Engineer: The target is a bacterial DUF1643 domain-containing protein.

Target sequence: MECSAVFSQDRKYRYVLTRVWDKNKPMLVFVGLNPSIADETKDDPTIKKCIKFAQYWGYGGFYMLNLFAIVSTDPSVIYSAKDPIGKENDKMLADYSSKVDKVVCAWGNNGSYQGRSKEVLDALKNKFYIKLNTSGEPAHPLFLKGDLKLQKF

Starting minibinder sequence: QKLSIDEVHDKLVVIIREFGLIPHDESEIFDDLLYGVPSDVIARKYGMSRENVEEMRRIVERV

Analyst: Every effect described here rests on a score for a predicted interface, so structures and outcomes alike are computed rather than measured.

Engineer: What happens when binder leucine 34, in helix 2, is changed to arginine?

Analyst: That candidate is a poorer predicted binder than the start, which remains the running best. Leu34 rests against the target's His140, Leu142 and Phe143. With arginine, the binder cannot be placed reliably, so its new contacts are unknown. A long, charged side chain probably suits this largely nonpolar patch badly.

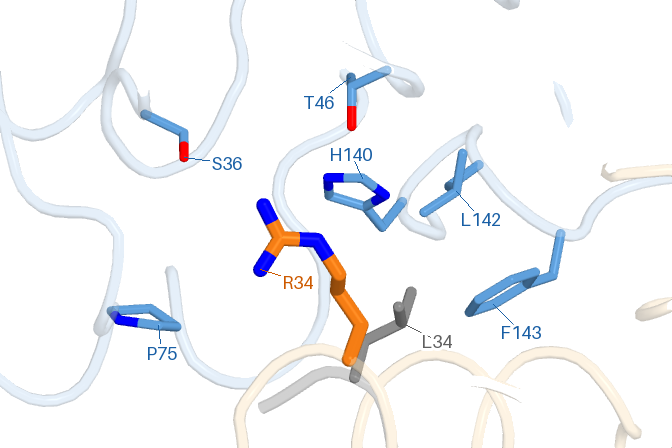
Leucine 34 to arginine, with the old side chain gray, the new one orange and target residues, including His140, Leu142 and Phe143, blue. Only one of the repeated predictions is pictured each time, with dashes for its possible hydrogen bonds; some don't hold up in repeat predictions, and the text doesn't count them.

Engineer: And valine 60 to tyrosine, in helix 4?

Analyst: It is inferior by the score, so valine stays. Val60 touches the target's Phe143, while the tyrosine candidate has no dependable predicted arrangement. The much larger ring may not fit beside Phe143, though there are no new contacts to confirm that.

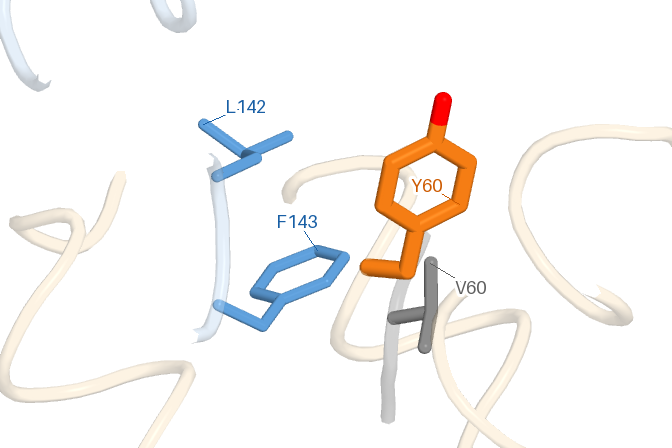
Valine 60 to tyrosine, with target Leu142 and Phe143.

Engineer: How does phenylalanine 30 to leucine, in helix 2, fare?

Analyst: It is about level with the start and is not kept. Leucine meets the target's Phe143 as phenylalanine does, which suggests that this contact needs no aromatic ring. Other changes may offset one another: binder Leu12 reaches Phe143 and binder Tyr35 gains a hydrogen bond to the target's Ala106 backbone, while binder His9 and Glu28 lose their bonds to target Phe143 and Asn109, respectively.

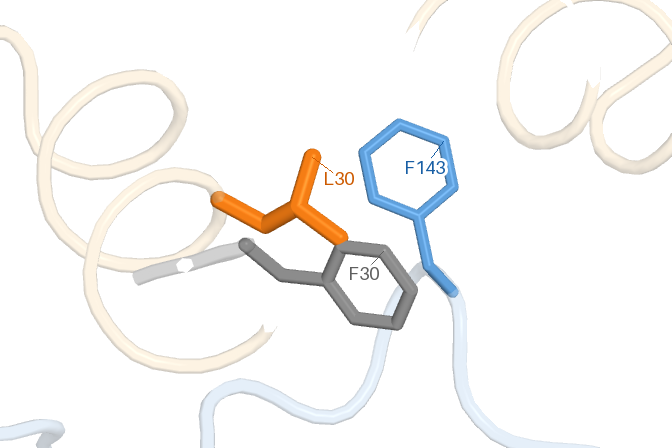
Phenylalanine 30 to leucine, with target Phe143.

Engineer: What about phenylalanine 30 to isoleucine?

Analyst: Predicted binding is essentially unchanged, and the start is still the running best. The branched side chain also lies against target Phe143. Binder His9 gains a contact with that ring and binder Val60 loses one, among other shifts. Position 30 seems to accept nonpolar side chains of several shapes.

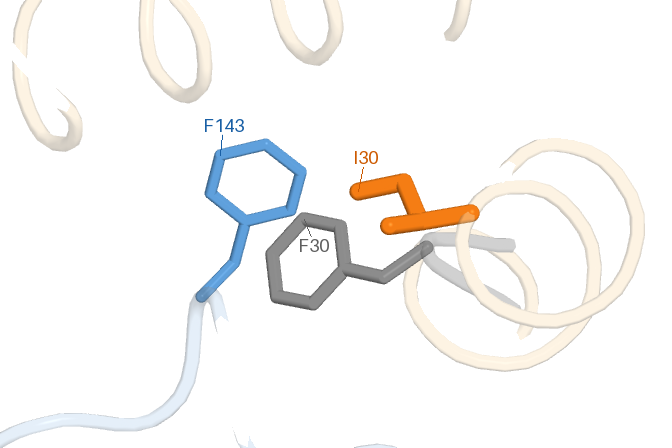
Phenylalanine 30 to isoleucine, with target Phe143.

Engineer: In helix 1, what does isoleucine 5 to alanine do?

Analyst: It gives a far better predicted binder, which becomes the running best. Ile5 touches the target's Leu142 and Phe143, whereas alanine touches only Leu142. However, binder His9 and Leu12 now settle against Phe143, and binder Asp6 forms a salt bridge with target Lys49. A plausible reading is that the smaller side chain lets helix 1 sit more favorably, so its neighbors gain more than it gives up.

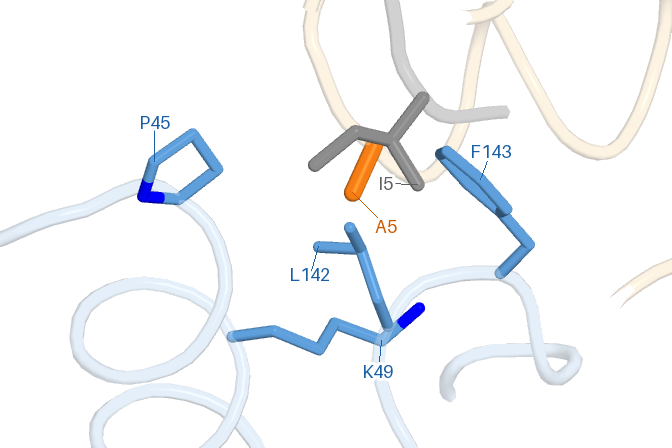
Isoleucine 5 to alanine, with target Pro45, Lys49, Leu142 and Phe143.

Engineer: With Ala5 in place, how does phenylalanine 30 to serine compare?

Analyst: This candidate is inferior by the score and is dropped. Serine still contacts target Phe143, but binder Leu12 no longer does, and binder Pro23 loses its backbone hydrogen bond to target Lys131. Since leucine and isoleucine are tolerated in the starting design, serine probably lacks the nonpolar bulk that supports this region.

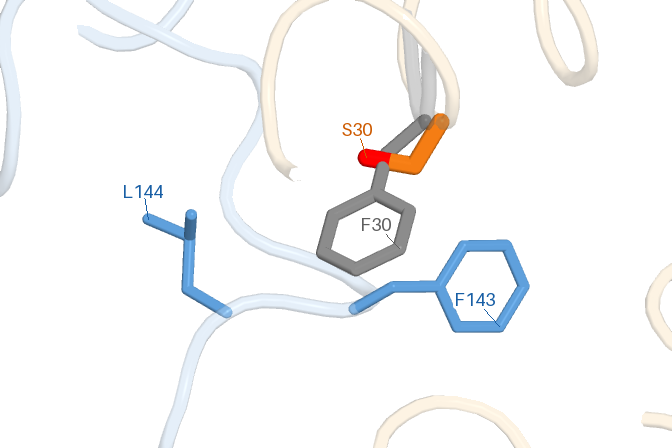
Phenylalanine 30 to serine, with target Phe143 and Leu144.

Engineer: Suppose helix 1 takes two mutations together, aspartate 6 to phenylalanine and histidine 9 to tryptophan?

Analyst: The result is a far poorer predicted binder, and neither is carried forward. In the running best, Asp6 pairs with target Lys49, while His9 hydrogen-bonds to the target's Phe143 backbone and touches Phe143 and Lys145. The double mutant has no trustworthy placement. Large aromatics could disrupt both polar interactions, but this candidate cannot separate their effects.

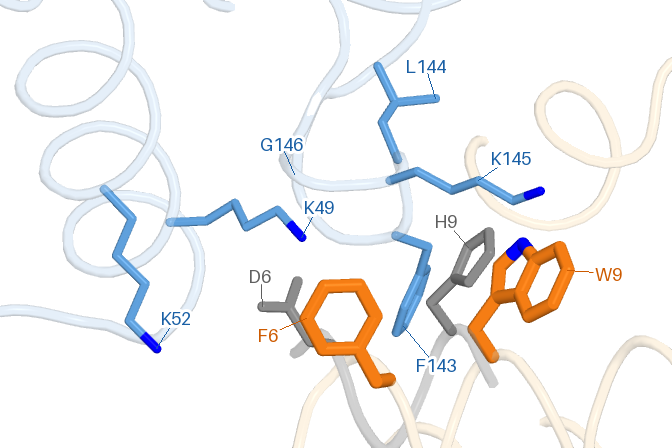
Aspartate 6 to phenylalanine and histidine 9 to tryptophan, with target Lys49, Lys52, Phe143 and Lys145.

Engineer: What comes of glutamate 28 to aspartate, in helix 2?

Analyst: It is superior by the score and takes over as the running best. Glu28 hydrogen-bonds to the target's Asn109 and to the backbone of Thr134 and Ser135. Aspartate gives up Asn109 and Ser135, stays against Asn133, and bonds to both the backbone and side chain of Thr134. The charge is the same, so the shorter reach may simply position the carboxylate better at this loop.

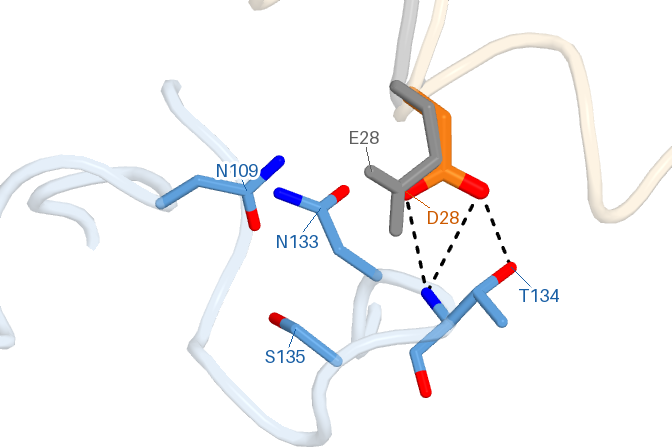
Glutamate 28 to aspartate, with target Asn109, Asn133, Thr134 and Ser135.

Engineer: On that design, what about aspartate 6 to tryptophan?

Analyst: It is far inferior by the score, so Asp6 stays. The salt bridge to target Lys49 disappears, and tryptophan finds no lasting contact in its place. Binder Ser27 gains a hydrogen bond to target Lys131, apparently without compensating. The lysine facing position 6 seems to call for a negative charge.

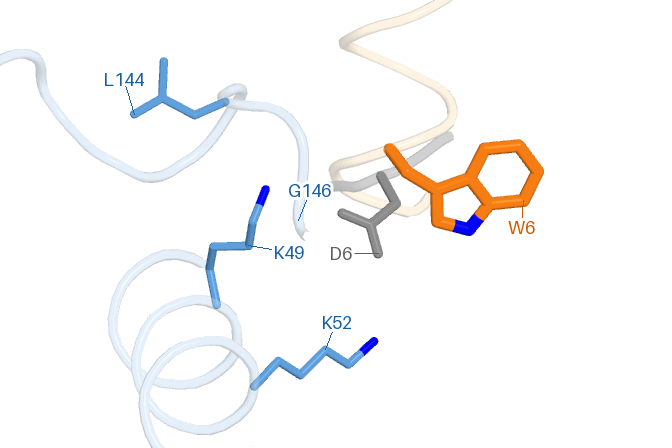
Aspartate 6 to tryptophan, with target Lys49, Lys52, Leu144 and Gly146.

Engineer: And histidine 9 to tryptophan on its own?

Analyst: That is a far poorer predicted binder and is set aside. Tryptophan still touches the target's Leu144 and Lys145, but loses both the packing against Phe143 and the hydrogen bond to its backbone. Binder Leu12 also comes away from Phe143. Histidine's compact polar ring appears to allow a geometry that the larger ring cannot match.

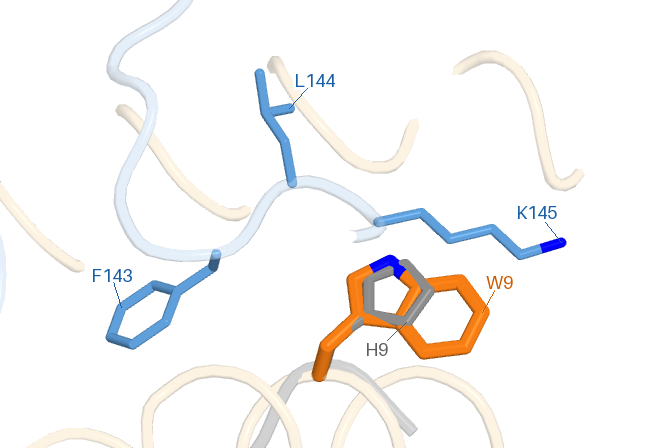
Histidine 9 to tryptophan, with target Phe143, Leu144 and Lys145.

Engineer: Back in helix 2, how does aspartate 31 to histidine turn out?

Analyst: By the score it is far inferior, and aspartate is retained. Asp31 hydrogen-bonds to the target's Asn133 and to the backbone of Asn109 and His140, linking separate stretches of the chain. Histidine merely leans on Asn109. Backbone NH groups are good partners for a small carboxylate, so losing that network is the likely cost.

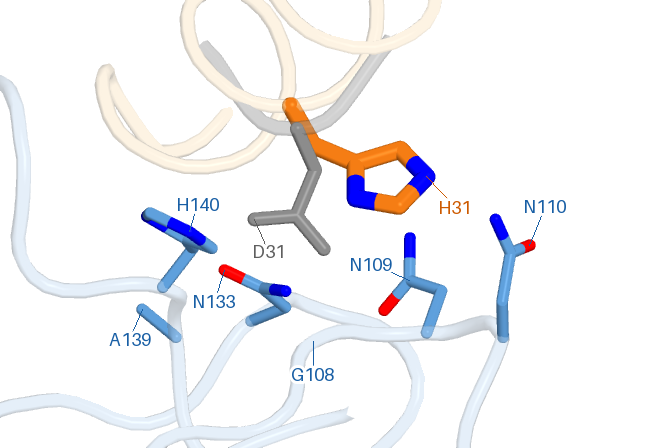
Aspartate 31 to histidine, with target Gly108, Asn109, Asn133 and His140.

Engineer: What is the effect of leucine 12 to arginine, in helix 1?

Analyst: The candidate is a far poorer predicted binder, leaving the running best as it is. Both side chains touch target Phe143 and no contact is lost elsewhere, so the contacts do not explain the drop. One possibility is the penalty for partly burying a charge among the nonpolar groups around that ring.

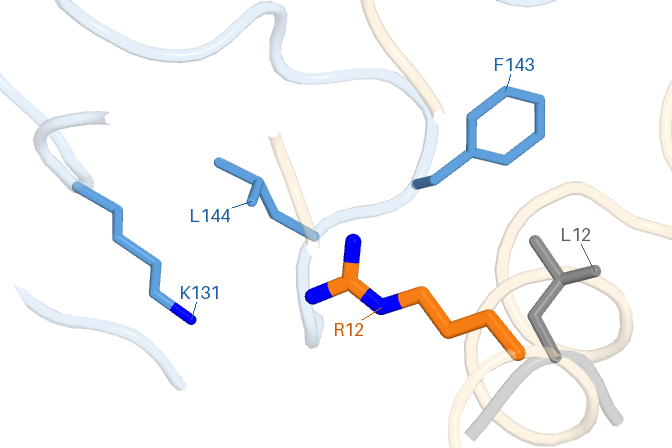
Leucine 12 to arginine, with target Lys131, Phe143 and Leu144.

Engineer: How about aspartate 28 to methionine together with phenylalanine 30 to leucine?

Analyst: The pair is far inferior by the score and is not adopted. Methionine lies against the target's Asn133 and Thr134 without aspartate's hydrogen bonds. Leu30 keeps its contact with target Phe143, though binder Leu12 loses its own. Leu30 alone makes little difference in the starting design, which points toward methionine, but neither mutation is isolated in this background.

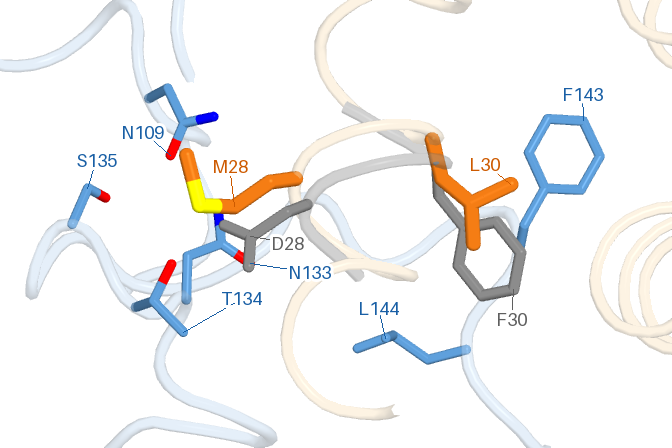
Aspartate 28 to methionine and phenylalanine 30 to leucine, with target Asn133, Thr134 and Phe143.

Engineer: What does proline 23 to tryptophan do, early in helix 2?

Analyst: It scores about the same as the running best, which keeps proline. Pro23 only grazes target Lys131. Tryptophan makes fuller contact, and binder Ser27 and the binder's His24 backbone gain hydrogen bonds to that lysine. Extra contacts with a flexible, probably exposed residue may be worth little.

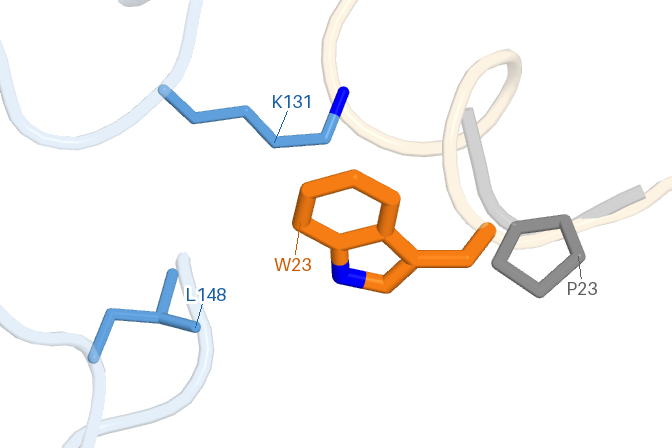
Proline 23 to tryptophan, with target Lys131 and Leu148.

Engineer: And serine 27 to valine, a turn further along?

Analyst: There is no real change by the score, so serine stays. Ser27 touches target Lys131 and hydrogen-bonds to target Asn133. Valine loses the bond but nestles against both residues and target Leu144, while binder Asp28 slips off Asn133. The added packing may roughly repay what is lost.

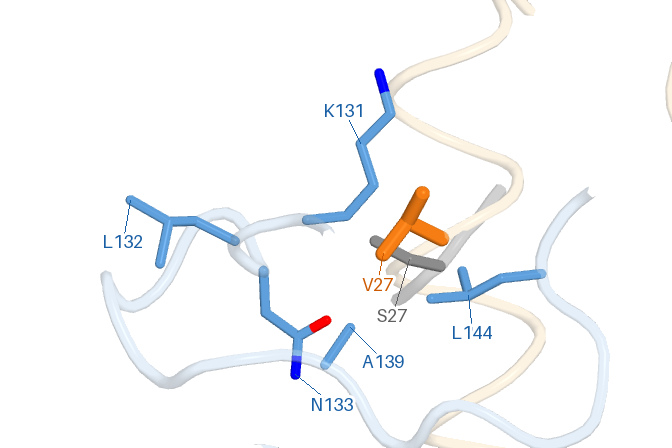
Serine 27 to valine, with target Lys131, Asn133 and Leu144.

Engineer: How does leucine 34 to isoleucine compare?

Analyst: It is a better predicted binder and the new running best. Isoleucine meets the same target residues, His140, Leu142 and Phe143, and neighboring binder Tyr35 regains a contact with His140. Branching closer to the backbone may fit this patch more snugly while keeping it nonpolar.

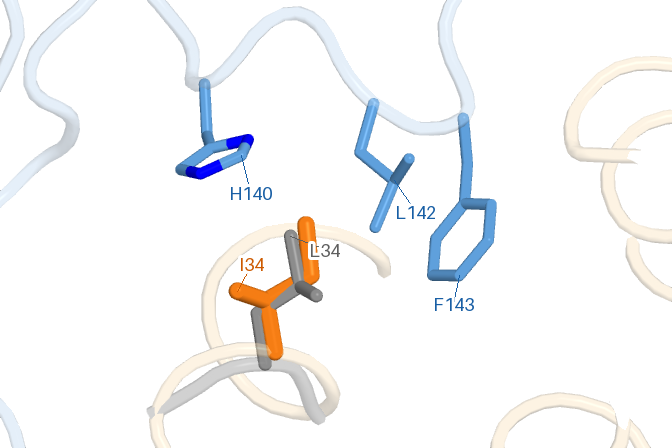
Leucine 34 to isoleucine, with target His140, Leu142 and Phe143.

Engineer: What about isoleucine 22 to glycine, in the loop before helix 2, with histidine 24 to glutamate in that helix?

Analyst: Together they are superior by the score, and both join the running best. Position 22 has no persistent target contact either way. His24 only brushes target Lys131, and Glu24 only brushes Lys131 and Thr134, so the contacts offer little explanation. Glycine might ease the turn, or glutamate might complement the lysine's charge, but neither can be credited alone.

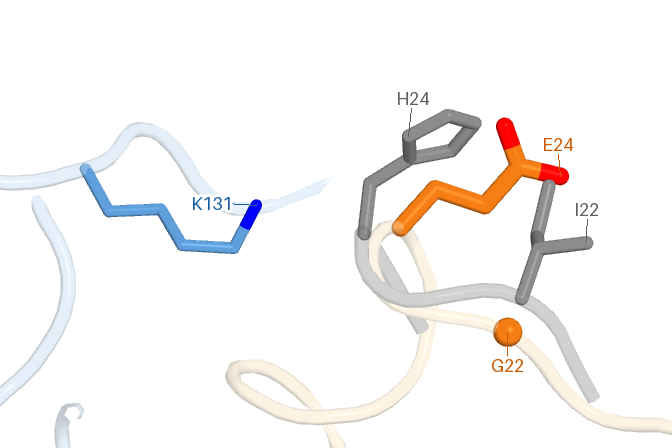
Isoleucine 22 to glycine and histidine 24 to glutamate, with target Lys131.

Engineer: What happens with isoleucine 34 to glutamine?

Analyst: It makes a far poorer predicted binder, so isoleucine remains. Glutamine still touches the target's His140, Leu142 and Phe143 and even adds a hydrogen bond to His140, while binder Tyr35 loses contact with that histidine. As with arginine here, the patch seems to disfavor a polar group, and the new bond probably cannot repay the cost of removing an amide from water.

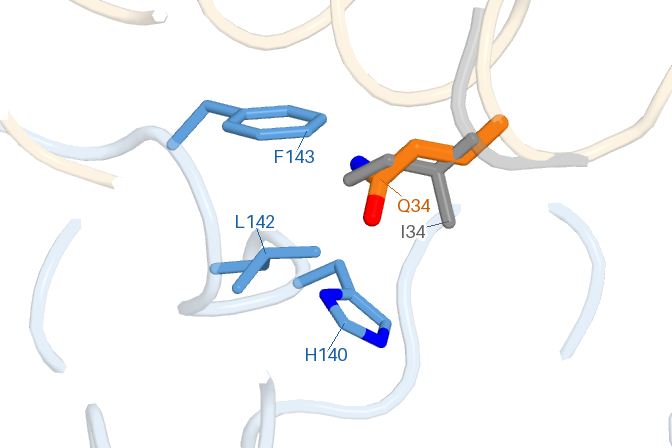
Isoleucine 34 to glutamine, with target His140, Leu142 and Phe143.

Engineer: Which design is best overall?

Analyst: The one combining isoleucine 5 to alanine, isoleucine 22 to glycine, histidine 24 to glutamate, glutamate 28 to aspartate and leucine 34 to isoleucine. It is far superior to the start by the score, and its interface is predicted with confidence.

Its sequence: QKLSADEVHDKLVVIIREFGLGPEDESDIFDDLIYGVPSDVIARKYGMSRENVEEMRRIVERV

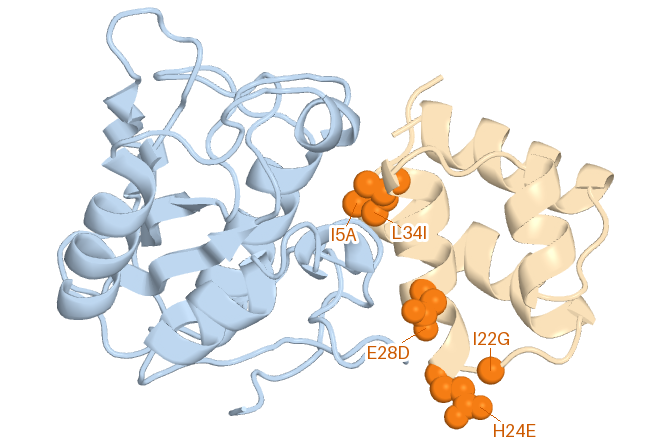
The whole final complex, with the target pale blue, the binder pale orange and side chains that differ from the start as orange spheres.

Engineer: So what does this target want from a binder?

Analyst: The predictions favor a largely nonpolar cradle around target Phe143, built from binder Val8, Leu12, Phe30, Ile34, Val60 and Val63. Position 34 does best with isoleucine among the residues tried, position 30 appears to need nonpolar bulk more than a ring, and position 5 does far better with a small alanine.

They also favor compact polar side chains around that cradle: binder Asp6 pairs with target Lys49 and Lys52 in the final design, binder His9 bonds to the target's Phe143 backbone, binder Asp28 to target Thr134, and binder Asp31 to the target's Asn133 and the Asn109 and His140 backbone. Binder Tyr35 packs broadly and bonds to the target's Trp107 backbone, though no candidate tests it. Positions 23 and 27 look more forgiving.

The predictions argue against arginine at 12, polar or charged residues at 34, serine at 30, large aromatics at 6, 9 or 60, and giving up the carboxylate at 31 or, probably, at 28.